# Minibinder design against a fibronectin-binding protein from Acidisphaera rubrifaciens

The binder covers a face of the target made of beta strands, where hydrophobic side chains lie between loops bearing acidic residues. It is an 85-residue minibinder that meets this face with its second, third and fourth helices. All structures and binding effects here come from computation, and none has been measured.

Target sequence: MLAGLLAGAVPAPAWAEGPGRYDVSGANPGGRGPYKGEAQLSQTGRETWRMTWKIGNETFDGFGVGDAKSFAVTFASGRAQGIALYTAQPDGSYKGVWAGATDPEAGTETLTPAH

Starting design: MTEEQEEKRKRREELRAKHDAGEPMSKHEQLEFIRLLMESPDPKNRLQGAILAVKFFLKYGKGMSEEERKNLEAWLADLEARKAQ

Structure prediction before any mutation:
């Protein structure tokens, strides 16, 4: 009798899988408003990453360090630069906090897997 | 202050105590601490978080380009100067 084969098949909570395409939704620091865009995350080593964001008319590029559950990236577009930290969420998104080099306050960001 | 903000404050201070005591911190703990510092309403915490984040990249950033490294080093110098004020 094979009745027990599926009895314990409860999916693990979905974690962000790391590499892939993401929809970006965020908030600029200092009440400067929301933004939206897209991002591409690529793994380049065991704990190294490359990430590209397209936000409005700007493209940002960054180098990352960490694992798929928790990683940090630099980002830059022209002379604008900063850092962002991302933490995987059970629903498959990443929750981020970021700081630009010249901003006194941090911004926030959510990366949602794209379809 | 909300309950979520109070829990974040307690966790930030727990990790700060570990950091200040010189106890080993995993990369995950270091990133958690940096995140909690960066999202704090206190500008001194945000400055500390930025400093630790740049140091984290300089220490663990294998594969970083020479240009990226120089930019981080310049930014760190600026952050340290702001802290000294």
């Amino acid at each position: 009798m094979l009745a027990g084969l599926l009895a314990g098949a409860v999916p693990a909570p979905a974690w962000a899988e790391g590499p892939g395409r993401y929809d970006v939704s965020g908030a600029n620091p200092g009440g400067r408003g929301p933004y939206k865009g897209e991002a591409q995350l690529s793994q380049t080593g065991r704990e190294t990453w490359r990430m590209t964001w397209k936000i409005g008319n700007e493209t940002f590029d960054g180098f990352g360090v960490g694992d798929a559950k928790s990683f940090a990236v630099t980002f830059a577009s022209g002379r604008a630069q900063g850092i962002a930290l991302y933490t995987a969420q059970p629903d498959g998104s990443y929750k981020g906090v970021w700081a630009g080099a010249t901003d006194p306050e941090a911004g926030t960001e959510t990366l949602t897997p794209a379809h | 202050m909300t309950e979520e903000q109070e829990e974040k404050r307690k966790r930030r201070e727990e990790l700060r105590a570990k950091h200040d005591a010189g106890e080993p911190m995993s990369k995950h703990e270091q990133l958690e601490f940096i995140r909690l510092l960066m999202e704090s309403p206190d500008p001194k915490n945000r400055l500390q978080g930025a400093i630790l984040a740049v140091k984290f990249f300089l220490k663990y950033g294998k594969g970083m380009s020479e240009e990226e490294r120089k930019n981080l080093e310049a930014w760190l110098a600026d952050l340290e100067a702001r802290k000294a004020q």

Each candidate is made from the current lead, initially the starting design, and compared with it. Replacements are always in the binder, and target residues are identified as such.

Candidate 1. In the presence of Glu39Asp/Ala53Phe, predicted binding appears diminished. In the lead, Glu39 rests against target Val97 and Ala53 against target Ile83. The variant cannot be placed reliably on the target. A phenyl ring may crowd the space a methyl group fills, or the shorter aspartate may lose its reach, and the two effects cannot be separated.

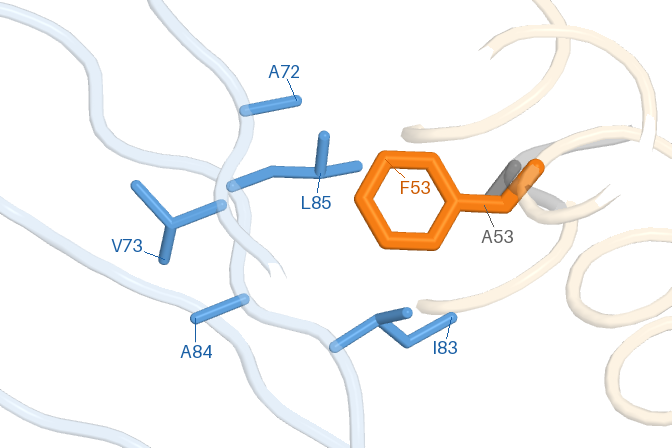
Ala53Phe near target Ala72, Ile83 and Leu85, with the old side chain gray, the new one orange and target residues blue. Each close-up shows one of several predicted models, with close polar atoms joined by dashes; some don't hold up in repeat predictions, and the text doesn't count them.

Candidate 2. The Gln5Glu/Asn71Gln/Trp75Ile variant is predicted to bind worse. Gln5 has no stable contact and Asn71 only grazes target Gln81, whereas Trp75 in helix 4 covers target Gly82, Ile83 and Ala101. Losing that broad ring is a plausible cause, though it is not isolated and the variant's position is uncertain.

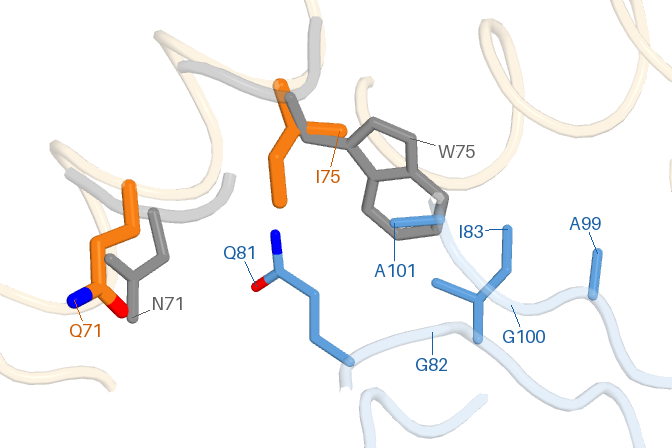
Trp75Ile and Asn71Gln, overlaid on the earlier design's pose, near target Gln81, Gly82, Ile83 and Ala101.

Candidate 3. Given Leu72Ile, the variant is expected to fall short of the current lead. Leu72 in helix 4 leans on target Thr74, and with isoleucine no dependable binding arrangement emerges. The two residues are equal in size, so branching nearer the backbone may suit this contact or the helix less well.

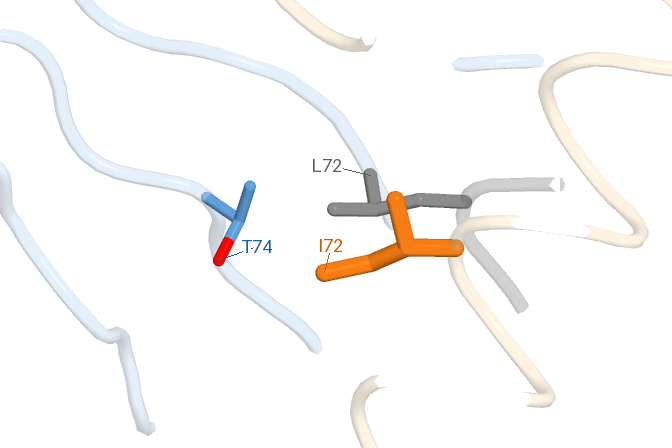
Leu72Ile beside target Thr74.

Candidate 4. With Arg46Gln/Phe57Trp/Gly63Arg, modelled binding appears weaker. Arg46 hydrogen-bonds to the backbone of target Pro104, Phe57 lies across target Val65, Ala72, Val73, Thr74 and Ile83, and Gly63 skims target Arg50 and Phe63. The variant has no trustworthy placement. A lost hydrogen bond, an oversized ring or repulsion from target Arg50 could each contribute.

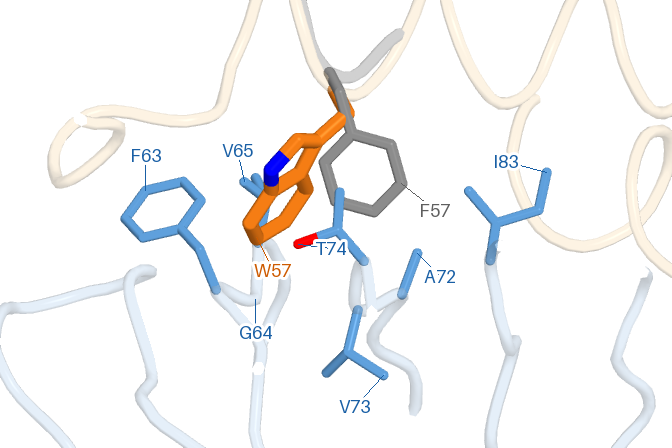
Phe57Trp, overlaid on the earlier design's pose, near target Val65, Ala72, Thr74 and Ile83.

Candidate 5. The Glu68Tyr variant binds worse in the prediction. Glu68 forms a salt bridge with target Arg50, which neutral tyrosine cannot reproduce. The variant's position is unresolved, so either the missing charge or the added bulk may be responsible.

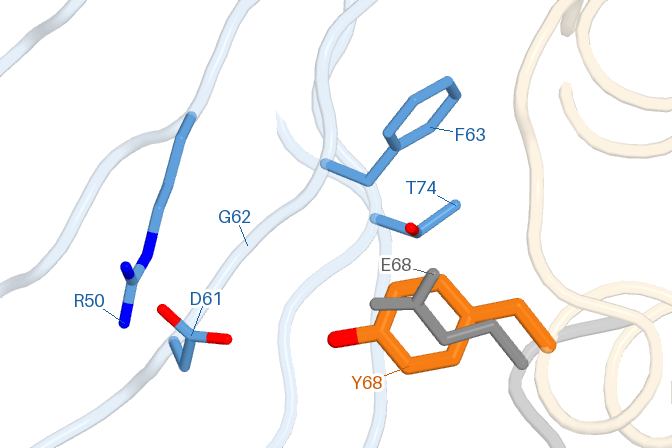
Glu68Tyr near target Arg50, Phe63 and Thr74.

Candidate 6. Given Leu31Ile/Phe57Val/Lys83Ala, the variant is expected to trail the current lead. Leu31 sits against target Phe71 and Leu85, Phe57 spans the strands around target Ala72, and Lys83 makes no lasting contact. Two hydrophobic contacts are reshaped at once and no clear binding mode results, leaving individual effects unknown.

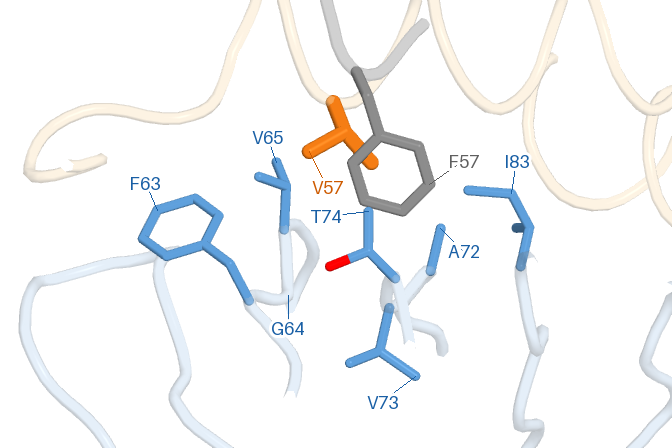
Phe57Val near target Val65, Ala72, Thr74 and Ile83.

Candidate 7. In the presence of Met38Leu/Trp75Met, predicted binding appears essentially unaffected. Met38 in helix 2 nestles among target Ile83, Leu85, Val97, Trp98 and Ala99, while leucine only brushes target Leu85, Ala99 and Ala106. Met75 trades the tryptophan's contacts for target Gln81. These thinner contacts do not explain the even result, and the lead stays.

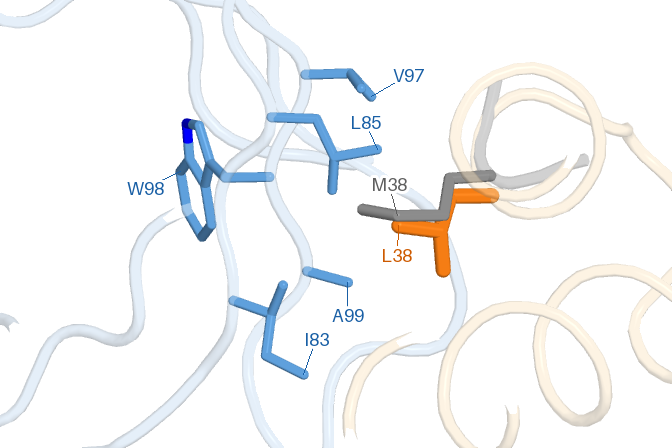
Met38Leu near target Ile83, Leu85, Val97, Trp98 and Ala99.

Candidate 8. The Gly61Tyr variant is predicted to bind less well. Gly61, in the loop after helix 3, lies just within reach of target Phe63 and Val65. The tyrosine variant finds no reliable fit, perhaps because the ring lacks room or the turn needs glycine's backbone freedom.

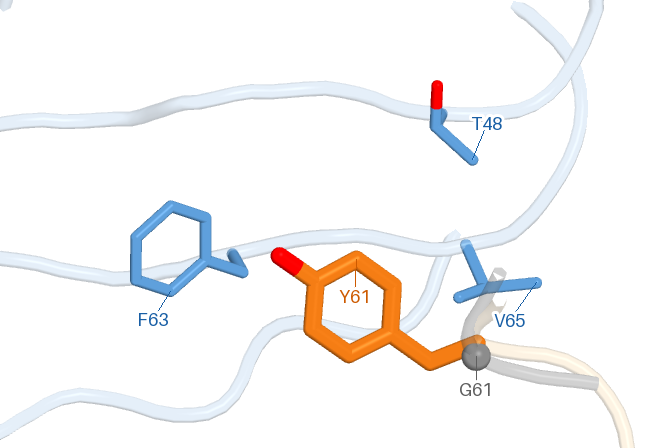
Gly61Tyr near target Thr48, Phe63 and Val65.

Candidate 9. Given Lys27Met/Lys62Met, the variant is expected to surpass the current lead, and both replacements carry forward. Position 27 gives up a salt bridge with target Glu47 for light contact with target Glu47, Val65 and Gly66. Loop position 62 grazes target Thr48 and Phe63 both before and after. The contacts do not account for the gain.

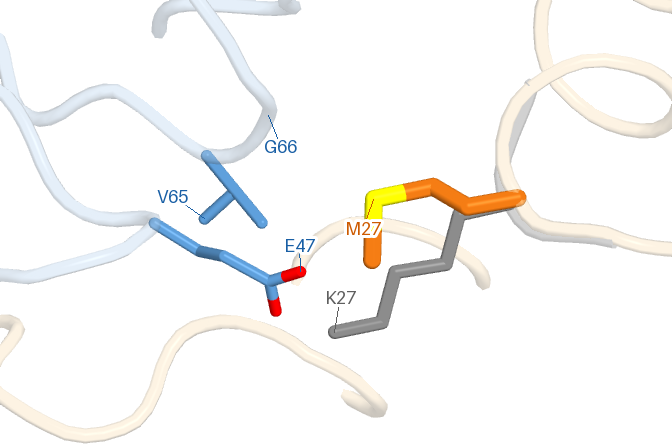
Lys27Met near target Glu47, Val65 and Gly66.

Candidate 10. With His28Lys, computed binding appears diminished. His28 hydrogen-bonds to target Asp67, but lysine makes no persistent contact despite its complementary charge. Binder Phe57 also loses touch with target Gly64. The compact histidine probably positions its donor better than a long, flexible chain does.

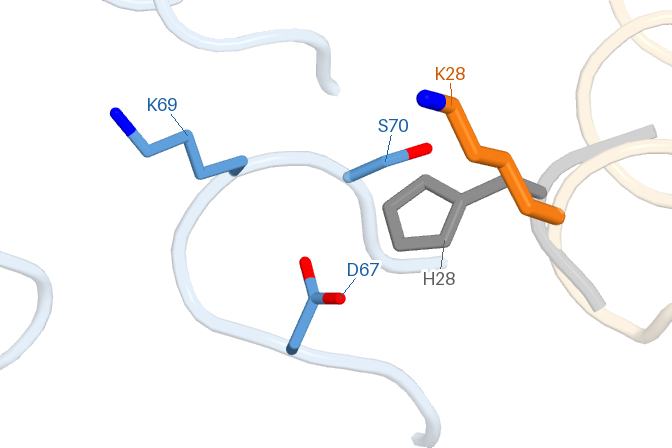
His28Lys near target Asp67, Lys69 and Ser70.

Candidate 11. The Met38Phe variant is predicted to bind far better and becomes the current lead. Both side chains contact target Leu85, Val97, Trp98 and Ala99. Since the partners are unchanged, the likely explanation is fit: a rigid, flat ring may cover this hydrophobic patch more fully than methionine.

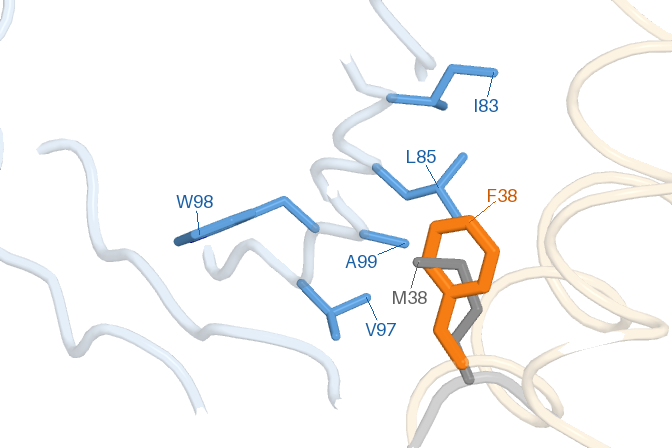
Met38Phe near target Leu85, Val97, Trp98 and Ala99.

Candidate 12. Given Met27Tyr, the variant is expected to fall far short of the current lead. Met27 now rests on target Glu47 and Val65. Tyrosine hydrogen-bonds to target Glu47 and contacts target Gly66 in place of Val65. Binder Trp75 gains target Gln81, but His28 loses its packing against target Asp67. The ring may disturb its neighbor at a cost the new bond cannot repay.

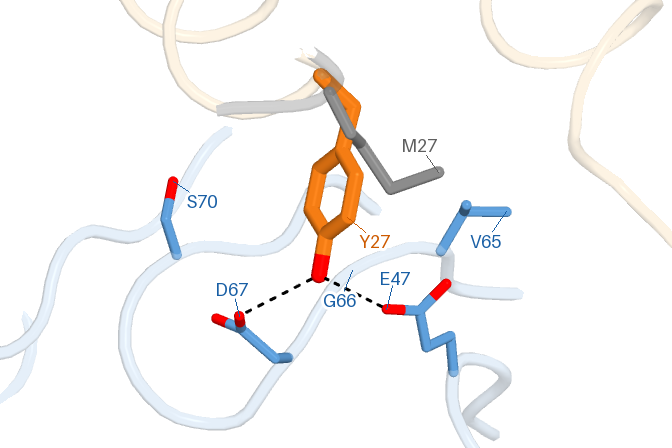
Met27Tyr near target Glu47, Val65, Gly66 and Asp67.

Candidate 13. In the presence of Met27Lys, predicted binding appears enhanced, making this the current lead. The salt bridge with target Glu47 returns, and binder Trp75 picks up target Gln81. A flexible, positive side chain evidently suits this acidic loop. Candidate 9's gain may therefore have come from Met62, although the background has since changed.

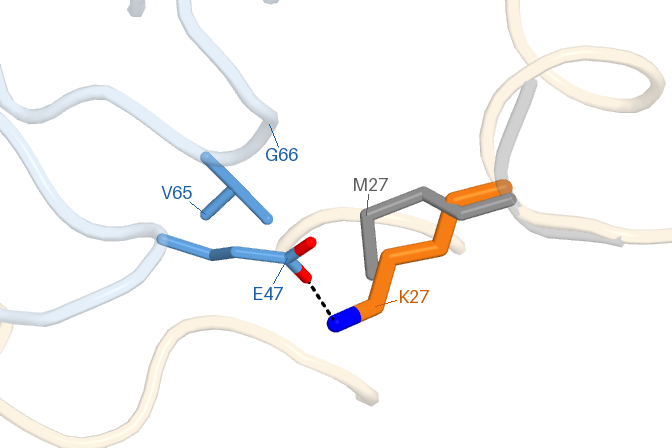
Met27Lys near target Glu47, Val65 and Gly66.

Candidate 14. The Phe38Leu/Phe56Tyr/Trp75Met variant is modelled as binding far worse. It removes the rings covering the target's Leu85 and Gly82 patches and adds a hydroxyl to Phe56, which lies against target Val65. No credible placement remains. Candidate 11 makes the loss of Phe38 a likely contributor, but the others may share responsibility.

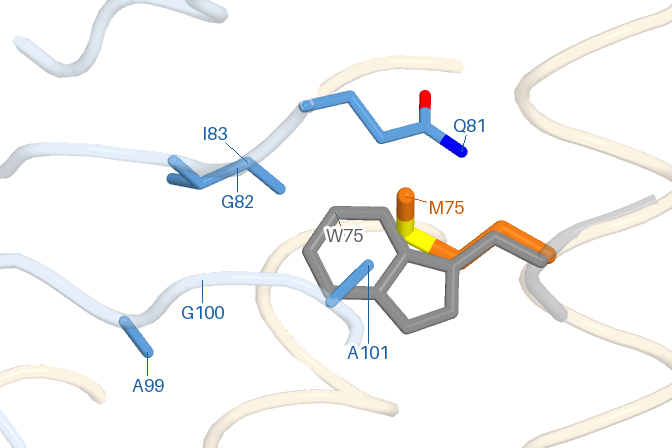
Trp75Met, overlaid on the earlier design's pose, near target Gln81, Gly82, Ile83 and Ala101.

Candidate 15. Given Ala50Arg/Phe57Val/Met62Lys, the variant is expected to outdo the current lead and takes its place. Ala50 in helix 3 has no stable contact, whereas arginine lies along target Ala99 and Pro104 and hydrogen-bonds to the backbone of target Asp103, Pro104 and Glu105. Val57 only skims the surface that phenylalanine covers, and position 62 keeps its faint contacts. Binder Leu31, Val54 and Phe56 gain target Ser70, Ile83 and Ala72, respectively. The arginine is an attractive explanation but is not tested alone. Phe57Val also occurs in candidate 6, so its value may depend on context.

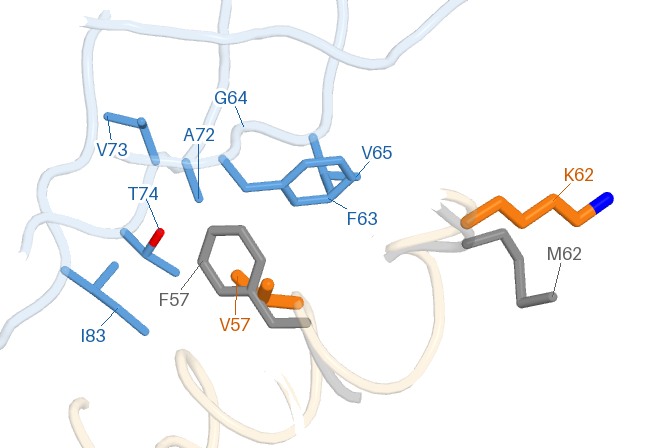
Phe57Val and Met62Lys near target Phe63, Val65, Ala72, Thr74 and Ile83.

Candidate 16. With Glu68Val/Arg82Ile, computed binding appears about unchanged, and neither replacement is kept. Val68 gives up the salt bridge with target Arg50 and just reaches target Thr74, while position 82 loses a faint contact with target Ala101. Binder Val57 gains target Phe63, and Tyr60 loses target Val65. The bridge seems dispensable here, suggesting that bulk may have mattered in candidate 5.

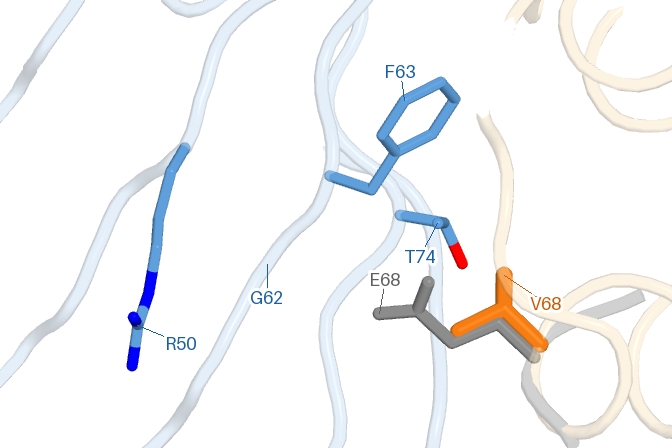
Glu68Val near target Arg50, Phe63 and Thr74.

Candidate 17. The Lys27Arg/Arg35Ser/Tyr60Lys variant is predicted to bind about the same, so the lead stays. Arg27 preserves the salt bridge with target Glu47, and Lys60 also pairs with that residue while retaining tyrosine's contact with target Val65. Ser35 loses arginine's hydrogen bond to target Thr87 and only brushes target Leu85 and Val97. Binder Val57 gains target Phe63, and Asn71 gains a backbone hydrogen bond with target Gln81. Gains and losses may cancel.

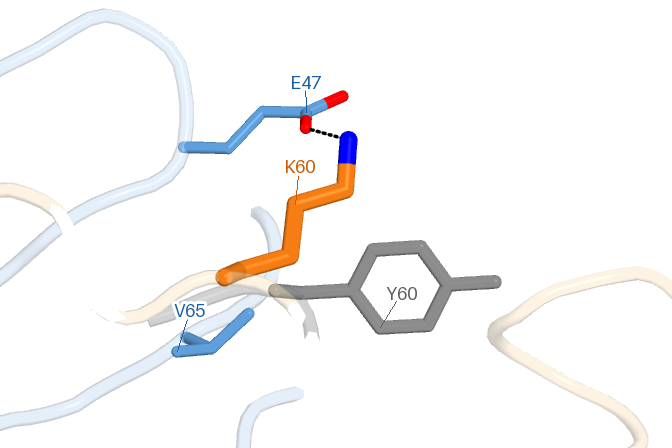
Tyr60Lys near target Glu47 and Val65.

The best design overall is candidate 15, which differs from the start by Met38Phe/Ala50Arg/Phe57Val. It is predicted to bind far better than the starting design, and its interface is modelled with confidence.

Final design: MTEEQEEKRKRREELRAKHDAGEPMSKHEQLEFIRLLFESPDPKNRLQGRILAVKFVLKYGKGMSEEERKNLEAWLADLEARKAQ

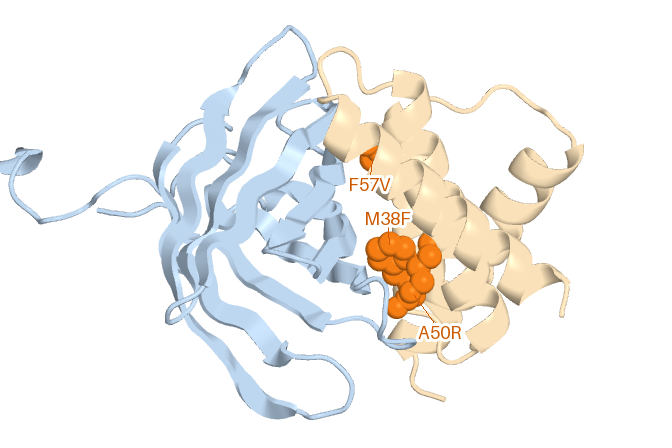
The whole final complex, with the target pale blue, the binder pale orange and side chains that differ from the start as orange spheres.

The predictions favor hydrophobic coverage of the target's strands, above all phenylalanine at binder position 38 over target Leu85, Val97, Trp98 and Ala99. Binder Leu31, Ile34, Ala53, Val54, Phe56, Tyr60, Met64, Leu72 and Trp75 extend this layer, though few are tested individually.

Around the edges, the predictions favor polar side chains that reach specific partners: lysine or perhaps arginine at binder position 27 for target Glu47, and histidine at 28 for target Asp67. The best design also has arginines at 46 and 50 bonding to the backbone of the target's Pro104 loop, and at 35 bonding to target Thr87. Binder Glu68 pairs with target Arg50, but appears replaceable.

The predictions disfavor tyrosine at binder positions 27, 61 and 68, lysine at 28 and isoleucine at 72. Larger rings at 53 and 57 are suspect, although they are tried only alongside other replacements.